An arginine reaches out from a loop of our target, a long, positively charged side chain beside a largely hydrophobic surface. The target is restriction endonuclease subunit S from Bacillota, or possibly one domain of it.

Here is its sequence: MIARLEEICAINMGQSPDSSTYNEDGNGLPFFQGNADFGEIYPAVRMWCSEPTKIAREKDILISVRAPIGALNIANCECCIGRGLAALTVNEDICAQEYLWHALSGKVDELNSKGTGSTFKAINKKTL

And here is our starting minibinder, 75 residues long: DDDDFEDLPGEEYRDEYRQFMDAIRELIKGDEPKRERVRRFMRQIRRQIRSEKSPDGKMAFYVRLFIYALLSLNQ

The predicted pose of the binder on its target:
Amino acid sequence: MIARLEEICAINMGQSPDSSTYNEDGNGLPFFQGNADFGEIYPAVRMWCSEPTKIAREKDILISVRAPIGALNIANCECCIGRGLAALTVNEDICAQEYLWHALSGKVDELNSKGTGSTFKAINKKTL
Amino acid sequence: DDDDFEDLPGEEYRDEYRQFMDAIRELIKGDEPKRERVRRFMRQIRRQIRSEKSPDGKMAFYVRLFIYALLSLNQ
């Protein structure tokens, strides 16, 4: 059924705010632009946005939608997400966020560990 | 049925669209049952993708397709 993924989580595409609202002074929300902000599990705050556009919630799963695509992190705070990211907001009535996180990250790890699909490994070269 | 790759989300996403489609192809490579499930899902959402006017909205459908292929949730 094509609606099953929609029942598990909502997908919220990032939208970069105007660059005039960016700051390093902590004004507004943490702003994550893309994969470059990702850590092992949680992104590192390097920039803030005083007028956020798209807001991800704490515990949302973040996925890179710009090169390298498919890298995953977890929002550890309420944050603004730019055009390089999408946020997956889990419907906790259907699925635990922790389950979806482990299912997604496990599949990404499996694909990366096989050494096949060189295009996918090249896209997600942060783990290489 | 040749429309899978003709509903581009716009010029600004051309490279990202291509990367997503390449990744999906790699995810289903050598797994005919998974390939058929992903193609069926793609056909089911094709009308929605074509009717979506915004580049971001089109990309959201391709992110769904990627997650679907990653998790193999169609059944």
């Amino acid at each position: 059924m094509i609606a099953r993924l929609e029942e598990i989580c909502a997908i919220n595409m990032g939208q970069s705010p105007d660059s005039s609202t960016y700051n390093e002074d902590g004004n507004g929300l943490p702003f994550f632009q893309g994969n470059a902000d990702f850590g092992e599990i949680y992104p590192a705050v390097r920039m803030w946005c005083s007028e956020p556009t798209k807001i991800a919630r704490e515990k949302d799963i973040l996925i890179s939608v710009r090169a390298p695509i498919g890298a995953l992190n977890i929002a550890n705070c309420e944050c603004c997400i730019g055009r390089g990211l999408a946020a997956l907001t889990v419907n906790e009535d259907i699925c635990a966020q922790e389950y979806l996180w482990h299912a997604l990250s496990g599949k990404v790890d499996e694909l990366n560990s096989k050494g096949t699909g060189s295009t996918f490994k090249a896209i997600n070269k942060k783990t290489l | 049925d040749d429309d899978d790759f003709e509903d581009l989300p716009g010029e600004e996403y051309r490279d990202e669209y291509r990367q997503f489609m390449d990744a999906i192809r790699e995810l289903i490579k050598g797994d005919e049952p998974k390939r058929e499930r992903v193609r069926r899902f793609m056909r089911q959402i094709r009308r929605q993708i074509r009717s979506e006017k915004s580049p971001d909205g089109k990309m959201a459908f391709y992110v769904r397709l990627f997650i679907y292929a990653l998790l193999s949730l169609n059944q």

Every structure and every effect on binding I describe comes from a computer prediction, not from a laboratory test.

That arginine is the target's R66, and it forms a salt bridge with E16 in the binder's helix 1. Farther along that helix, F20 rests on the target's V65 and I69, while binder helix 3 lies across target residues including L5, I11, L88 and L104. Each variant builds on the best design so far. The positions we mutate are the binder's, and the residues they touch are the target's.

We begin with L27→Y, R64→N, I67→F and N74→S. L27 touches L111, R64 lies against L5, E6 and I11, I67 nestles among L5, L88 and L104, and N74 has no stable partner. For this binder, the predicted association is strongly disfavored relative to the starting design. No reliable placement emerges. Aromatic rings may crowd sites that held leucine and isoleucine, but we cannot separate the mutations.

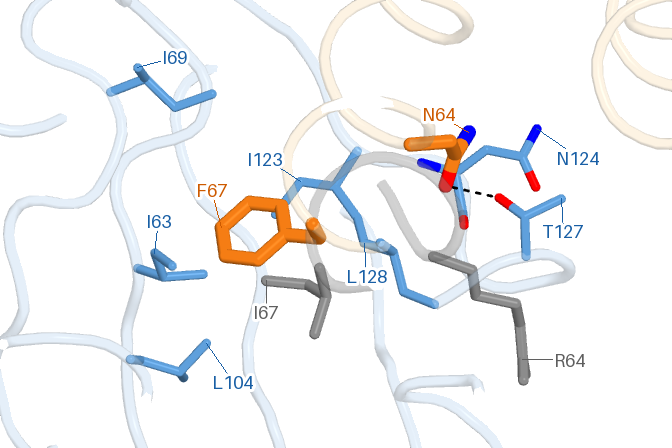
I67→F and R64→N, with old side chains gray, new ones orange, and target residues such as I63, I69 and L104 blue. These views use one predicted model apiece and draw its polar contacts as dashes; the text counts only contacts that most of the models share.

Next come E16→Q, at the salt bridge to R66, and L71→I, in helix 3 against A103 and L104. Under these mutations, the interface is expected to become weaker. The binder's position is uncertain. Glutamine gives up the negative charge, and isoleucine branches close to the backbone, which suits a helix less well; either could matter.

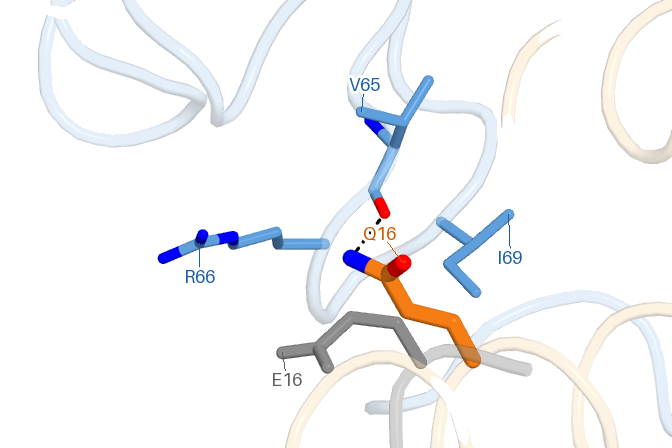
E16→Q beside the target's V65, R66 and I69.

Now take E12→T, Y13→F, E26→D and L71→Y. In the loop before helix 1, E12 grazes R83 and Y13 leans on R66; E26 meets G117, and L71 meets A103 and L104. The combination appears to impair predicted binding severely. Without a dependable structure, I can only suggest that tyrosine is too bulky for the leucine's place.

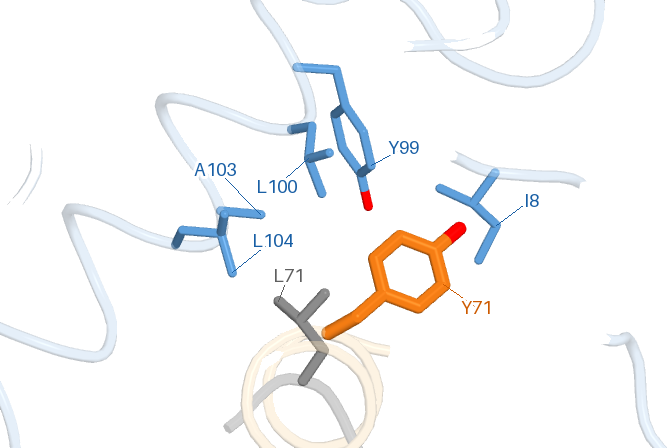
L71→Y among the target's L100, A103 and L104.

Consider E32→P, Q44→R, D56→E and I67→L. In helix 2, E32 has no lasting contact and Q44 brushes I2. In helix 3, D56 skims M13 and R83, and I67 touches L5, L88 and L104. The modelled association is favored over the starting design, so we carry all four forward. L67 keeps the same partners, the longer E56 settles against M13, and P32 and R44 hold no steady contact. Elsewhere, Y13 gains R83 while L70 loses V108. Better reach at 56 or better fit at 67 might explain it.

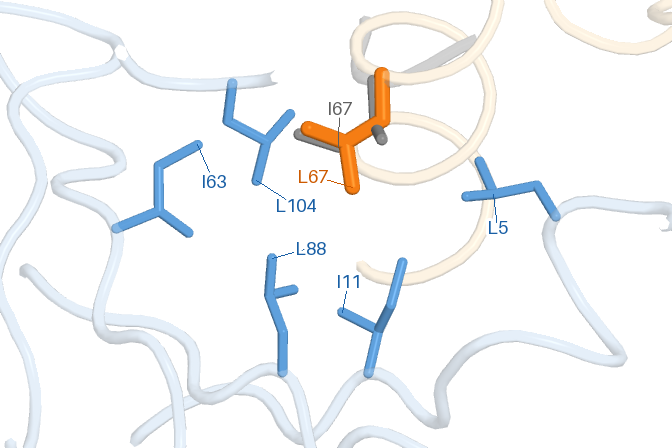
I67→L surrounded by the target's L5, I11, I63, L88 and L104.

What about F20→E, replacing the ring that rests on V65 and I69? The interface is predicted to become much weaker, and the binder has no clear placement. This mutation stands alone, so the inference is fairly direct: a carboxylate probably pays heavily for leaving water to face hydrophobic side chains.

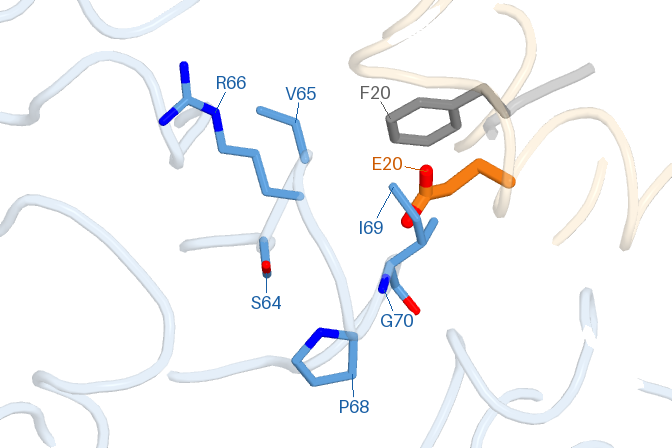
F20→E, laid onto the earlier design's pose, near the target's V65, R66 and I69.

Next door we try Q19→P. The glutamine touches I69 and hydrogen-bonds to the backbone of A67. The mutation appears to impair binding in the prediction. Proline keeps I69 but loses that bond, and although E26 and L70 pick up contacts, Y13, E16 and E56 lose their packing against R83, R66 and M13, respectively. Proline lacks a backbone NH, so it may distort helix 1.

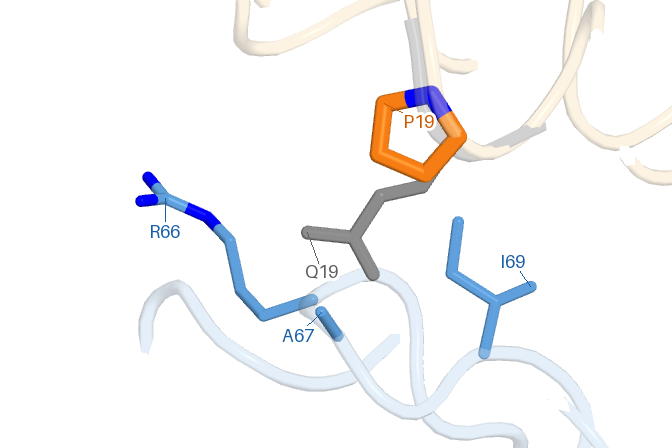
Q19→P with the target's R66, A67 and I69.

In helix 3, E56→A and M59→K change two residues that lie against M13. The computed association is heavily disfavored relative to the best design so far. A56 hardly reaches M13, while K59 touches M13 and V65 but brings its positive charge near R66. Repulsion and lost packing are both plausible causes.

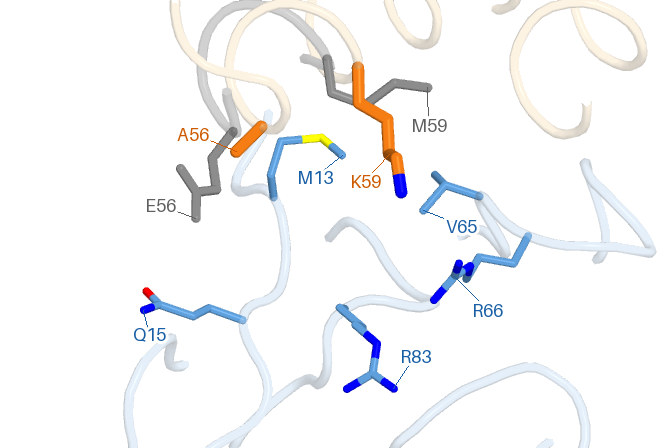
M59→K and E56→A near the target's M13, V65, R66 and R83.

Now we combine Q19→W, E26→K, E56→Y and M59→W. Q19 contacts A67 and I69, E26 now sits against T119, and the other two meet M13. We expect a far weaker interface. There are new contacts: W19 reaches F120, Y56 hydrogen-bonds to the backbone of M13 and G14, and W59 meets V65 and R83. But K26 loses its partner, and the binder shifts, taking V63 off I11 and R64 off L5 and I11. The large rings may pry helix 3 from its seat.

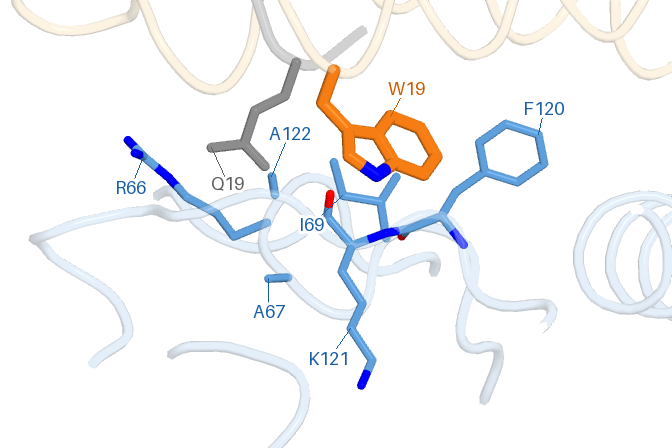
Q19→W beside the target's A67, I69 and F120.

Take D22→H and L70→E. D22 has no regular partner, and L70 lies along K107. The pair appears to reduce predicted binding. H22 also stays free, and E70 still touches K107, but without a salt bridge. A nearby lysine may not compensate for placing an acid by the target's hydrophobic residues.

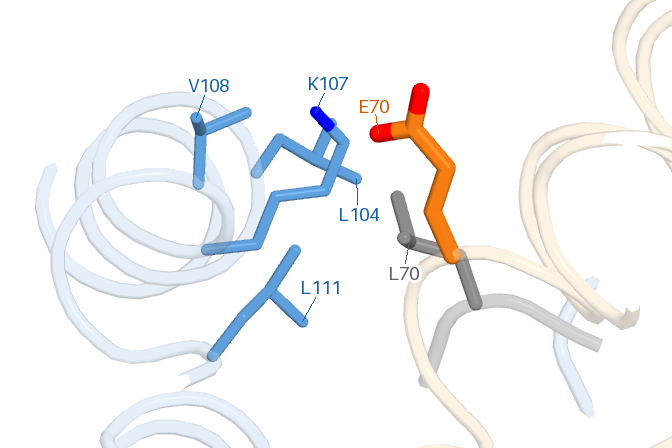
L70→E with the target's L104, K107, V108 and L111.

Then come D22→Y, E56→W, F66→S and L70→Q. D22 is free, while E56 touches M13, F66 touches I63, and L70 touches K107. The predicted association is strongly disfavored, with no trustworthy arrangement of the two chains. Serine and glutamine strip hydrophobic surface from helix 3, which could be responsible, though the added rings could be too.

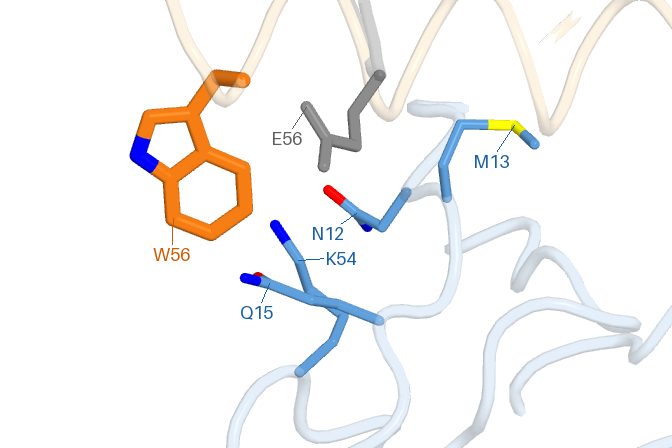
E56→W, laid onto the earlier design's pose, near the target's M13, Q15 and K54.

With E12→H and L70→F, we change a residue whose backbone hydrogen-bonds to R83, and again the leucine on K107. The modelled interface becomes much weaker. Yet H12 keeps the bond, and F70 spreads across L104, K107, V108 and L111. Y13 does lose R83, and an acid near that arginine is gone, but the contacts do not readily explain so large a drop.

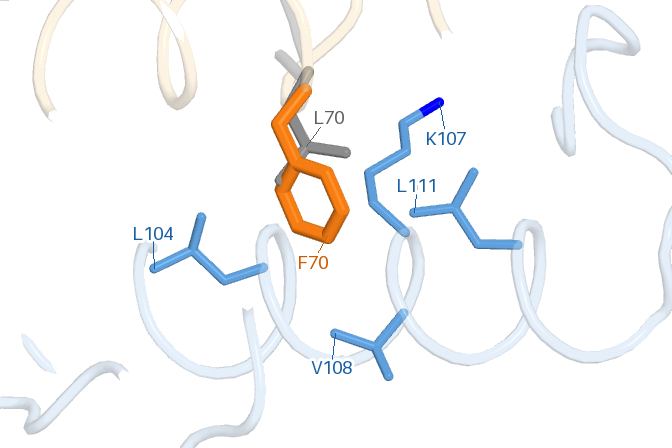
L70→F against the target's L104, K107, V108 and L111.

Next are A23→S, where the alanine just brushes F120, and M59→E, where the methionine rests on M13. They appear to damage predicted binding badly, leaving the binder's position unresolved. Both put polar groups against nonpolar partners, which may be the cost.

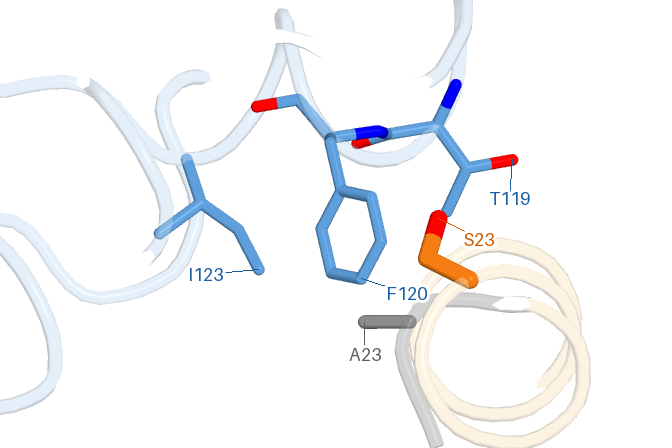
A23→S, laid onto the earlier design's pose, near the target's T119, F120 and I123.

Near the binder's C-terminus we try L73→R, at a loop residue that only grazes I2. The predicted association is strongly favored over the best design so far, and we keep the arginine. R73 itself has no persistent target contact. Instead, R44 gains a hydrogen bond to the backbone of A3, and Y68 meets I2. The effect seems indirect: perhaps an exposed arginine lets this end of the binder settle better than leucine does.

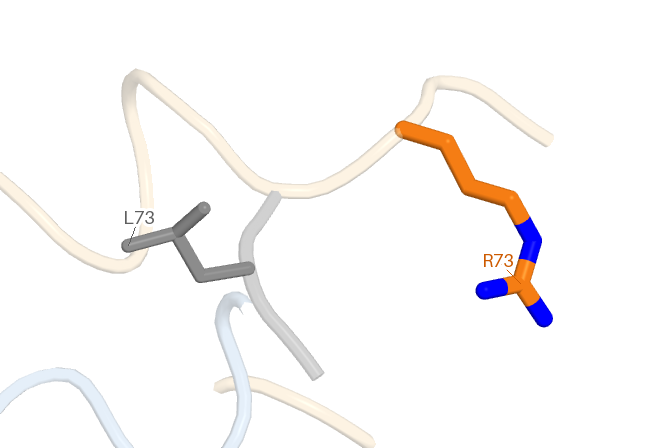
L73→R, with the old binder laid onto the new pose and no target residue close enough to draw.

Now consider Q19→A and R64→Q. Q19 touches I69 and hydrogen-bonds to the backbone of A67; R64 lies on L5, E6 and I11 and bonds to the backbone of L5 and C9. The interface is expected to become neither stronger nor weaker, so we retain the earlier residues. Both replacements keep the packing and lose the hydrogen bonds, while F41 gains L5 and R44 comes near the like-charged R4. Those bonds look dispensable, which suggests that the earlier proline's problem was its backbone.

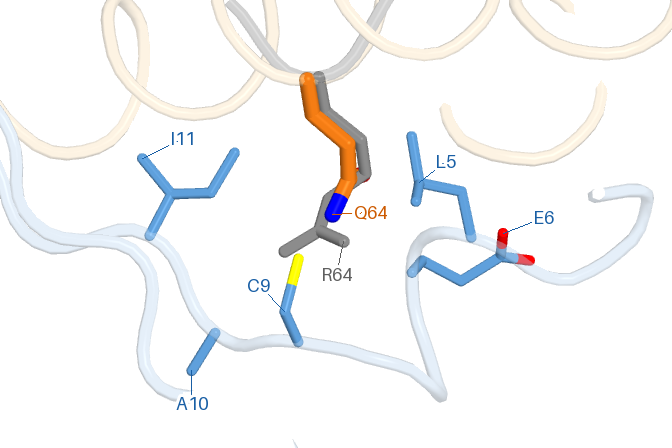
R64→Q beside the target's L5, E6, C9 and I11.

We turn to A23→M and E56→R, whose original residues touch F120 and M13, respectively. They appear to impair computed binding greatly. M23 adds I123 and R56 adds Q15, but R56 also approaches the positive K54. Meanwhile, R64 loses its bond to L5, and L67 loses L104. Repulsion or extra bulk may be unseating helix 3.

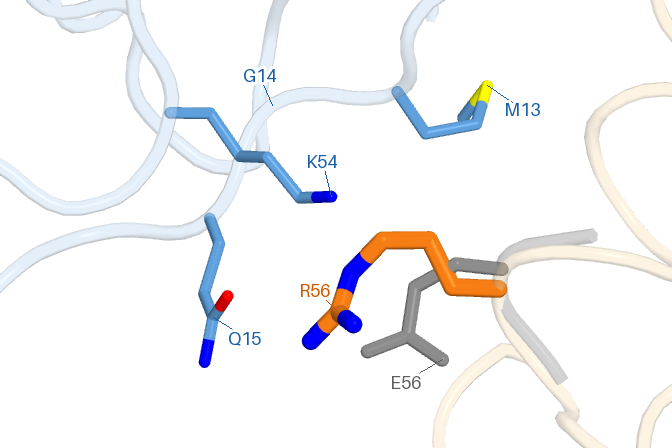
E56→R near the target's M13, Q15 and K54.

Here are F20→I, on V65 and I69, and E36→R, at a helix 2 position with no stable contact. The modelled association is favored over the best design so far, and both are carried forward. I20 keeps both partners, and R36 remains free. Y13 gains M13 and a hydrogen bond to the backbone of G14, and E16 gains V65, although A60 and V63 leave M13 and R44 loses its bond. A smaller hydrophobe may let helix 1 sit closer, but R36 could also contribute.

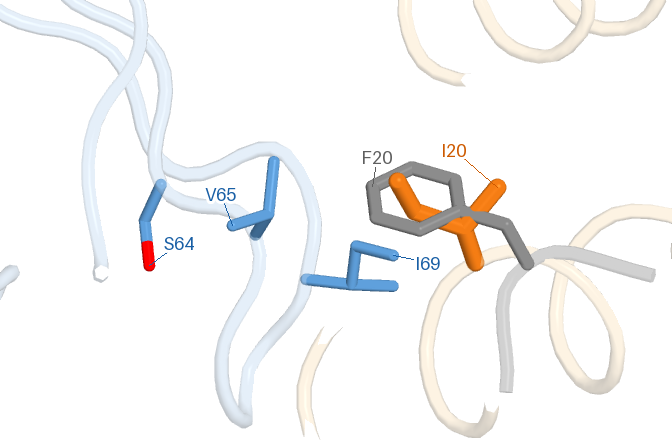
F20→I with the target's S64, V65 and I69.

R25→Q and K29→V change residues in and just after helix 1, neither steadily touching the target. The predicted interface becomes weaker. The replacements make no lasting contacts either, and E26 gains a hydrogen bond to the backbone of T119, so the contacts leave this result unexplained.

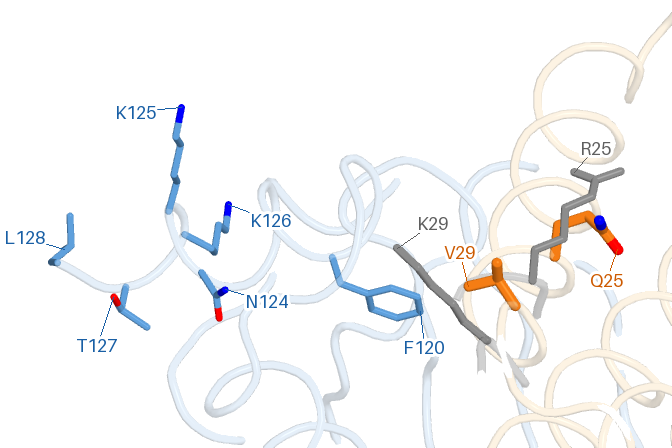
R25→Q and K29→V, with target residues including F120, N124 and K125.

Now take D2→I, E56→L, L67→M and Y68→L. D2 is free, E56 touches M13, L67 sits on I11 and L88, and Y68 meets I2. The set appears to cut predicted binding sharply. The binder's I2 stays free, L56 adds Q15, M67 trades I11 for L5 and C9, and L68 adds L5. Helix 3 gains contacts, but Y13 loses M13 and G14, and E16 loses V65. Repacking one helix may disturb the other side of the interface.

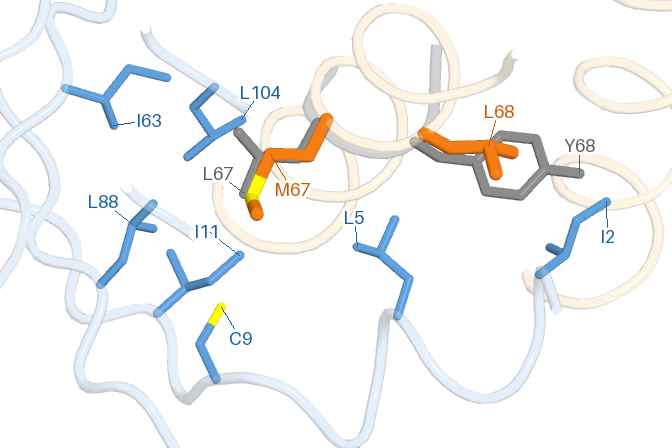
L67→M and Y68→L among the target's I2, L5, C9, I11 and L88.

The best design overall therefore carries F20→I, E32→P, E36→R, Q44→R, D56→E, I67→L and L73→R. Its interface is confidently modelled, and it is predicted to bind far better than the starting design.

Its sequence is: DDDDFEDLPGEEYRDEYRQIMDAIRELIKGDPPKRRRVRRFMRRIRRQIRSEKSPEGKMAFYVRLFLYALLSRNQ

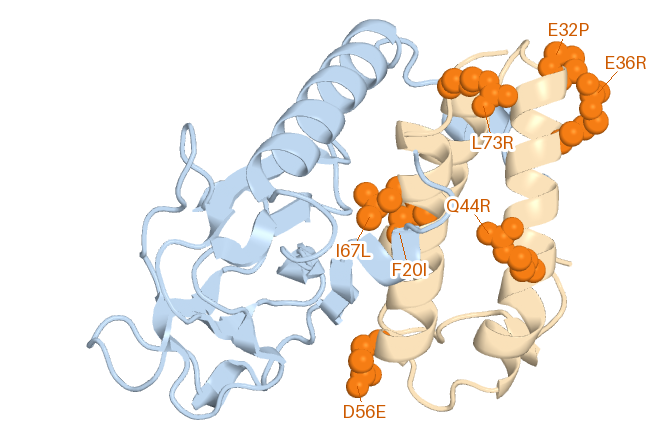
The whole final complex, with the target pale blue, the binder pale orange, and side chains that differ from the start as orange spheres.

So what does this target want? The predictions favor a hydrophobic face on binder helix 3: M59 on M13, V63 and L67 on I11, F66 on I69 and L111, Y68 on I2, and leucines 70 and 71 along the target's helix from A103 to V108. Position 64 needs to cover L5, E6 and I11, apparently with either arginine or glutamine. In helix 1, they favor a compact hydrophobe at 20 against V65 and I69, with a small A23 and L27 alongside.

At the edge, they favor E16 pairing with the target's R66 and R83, Y13 reaching M13 and G14, and glutamate at 56. Arginine is preferred to leucine at 73, even without a direct contact.

They argue most directly against an acid at 20 and a proline at 19. More tentatively, since those mutations come in groups, avoid positive charges at 56 and 59, polar replacements on the hydrophobic face, and larger rings that add contacts without improving the predicted fit.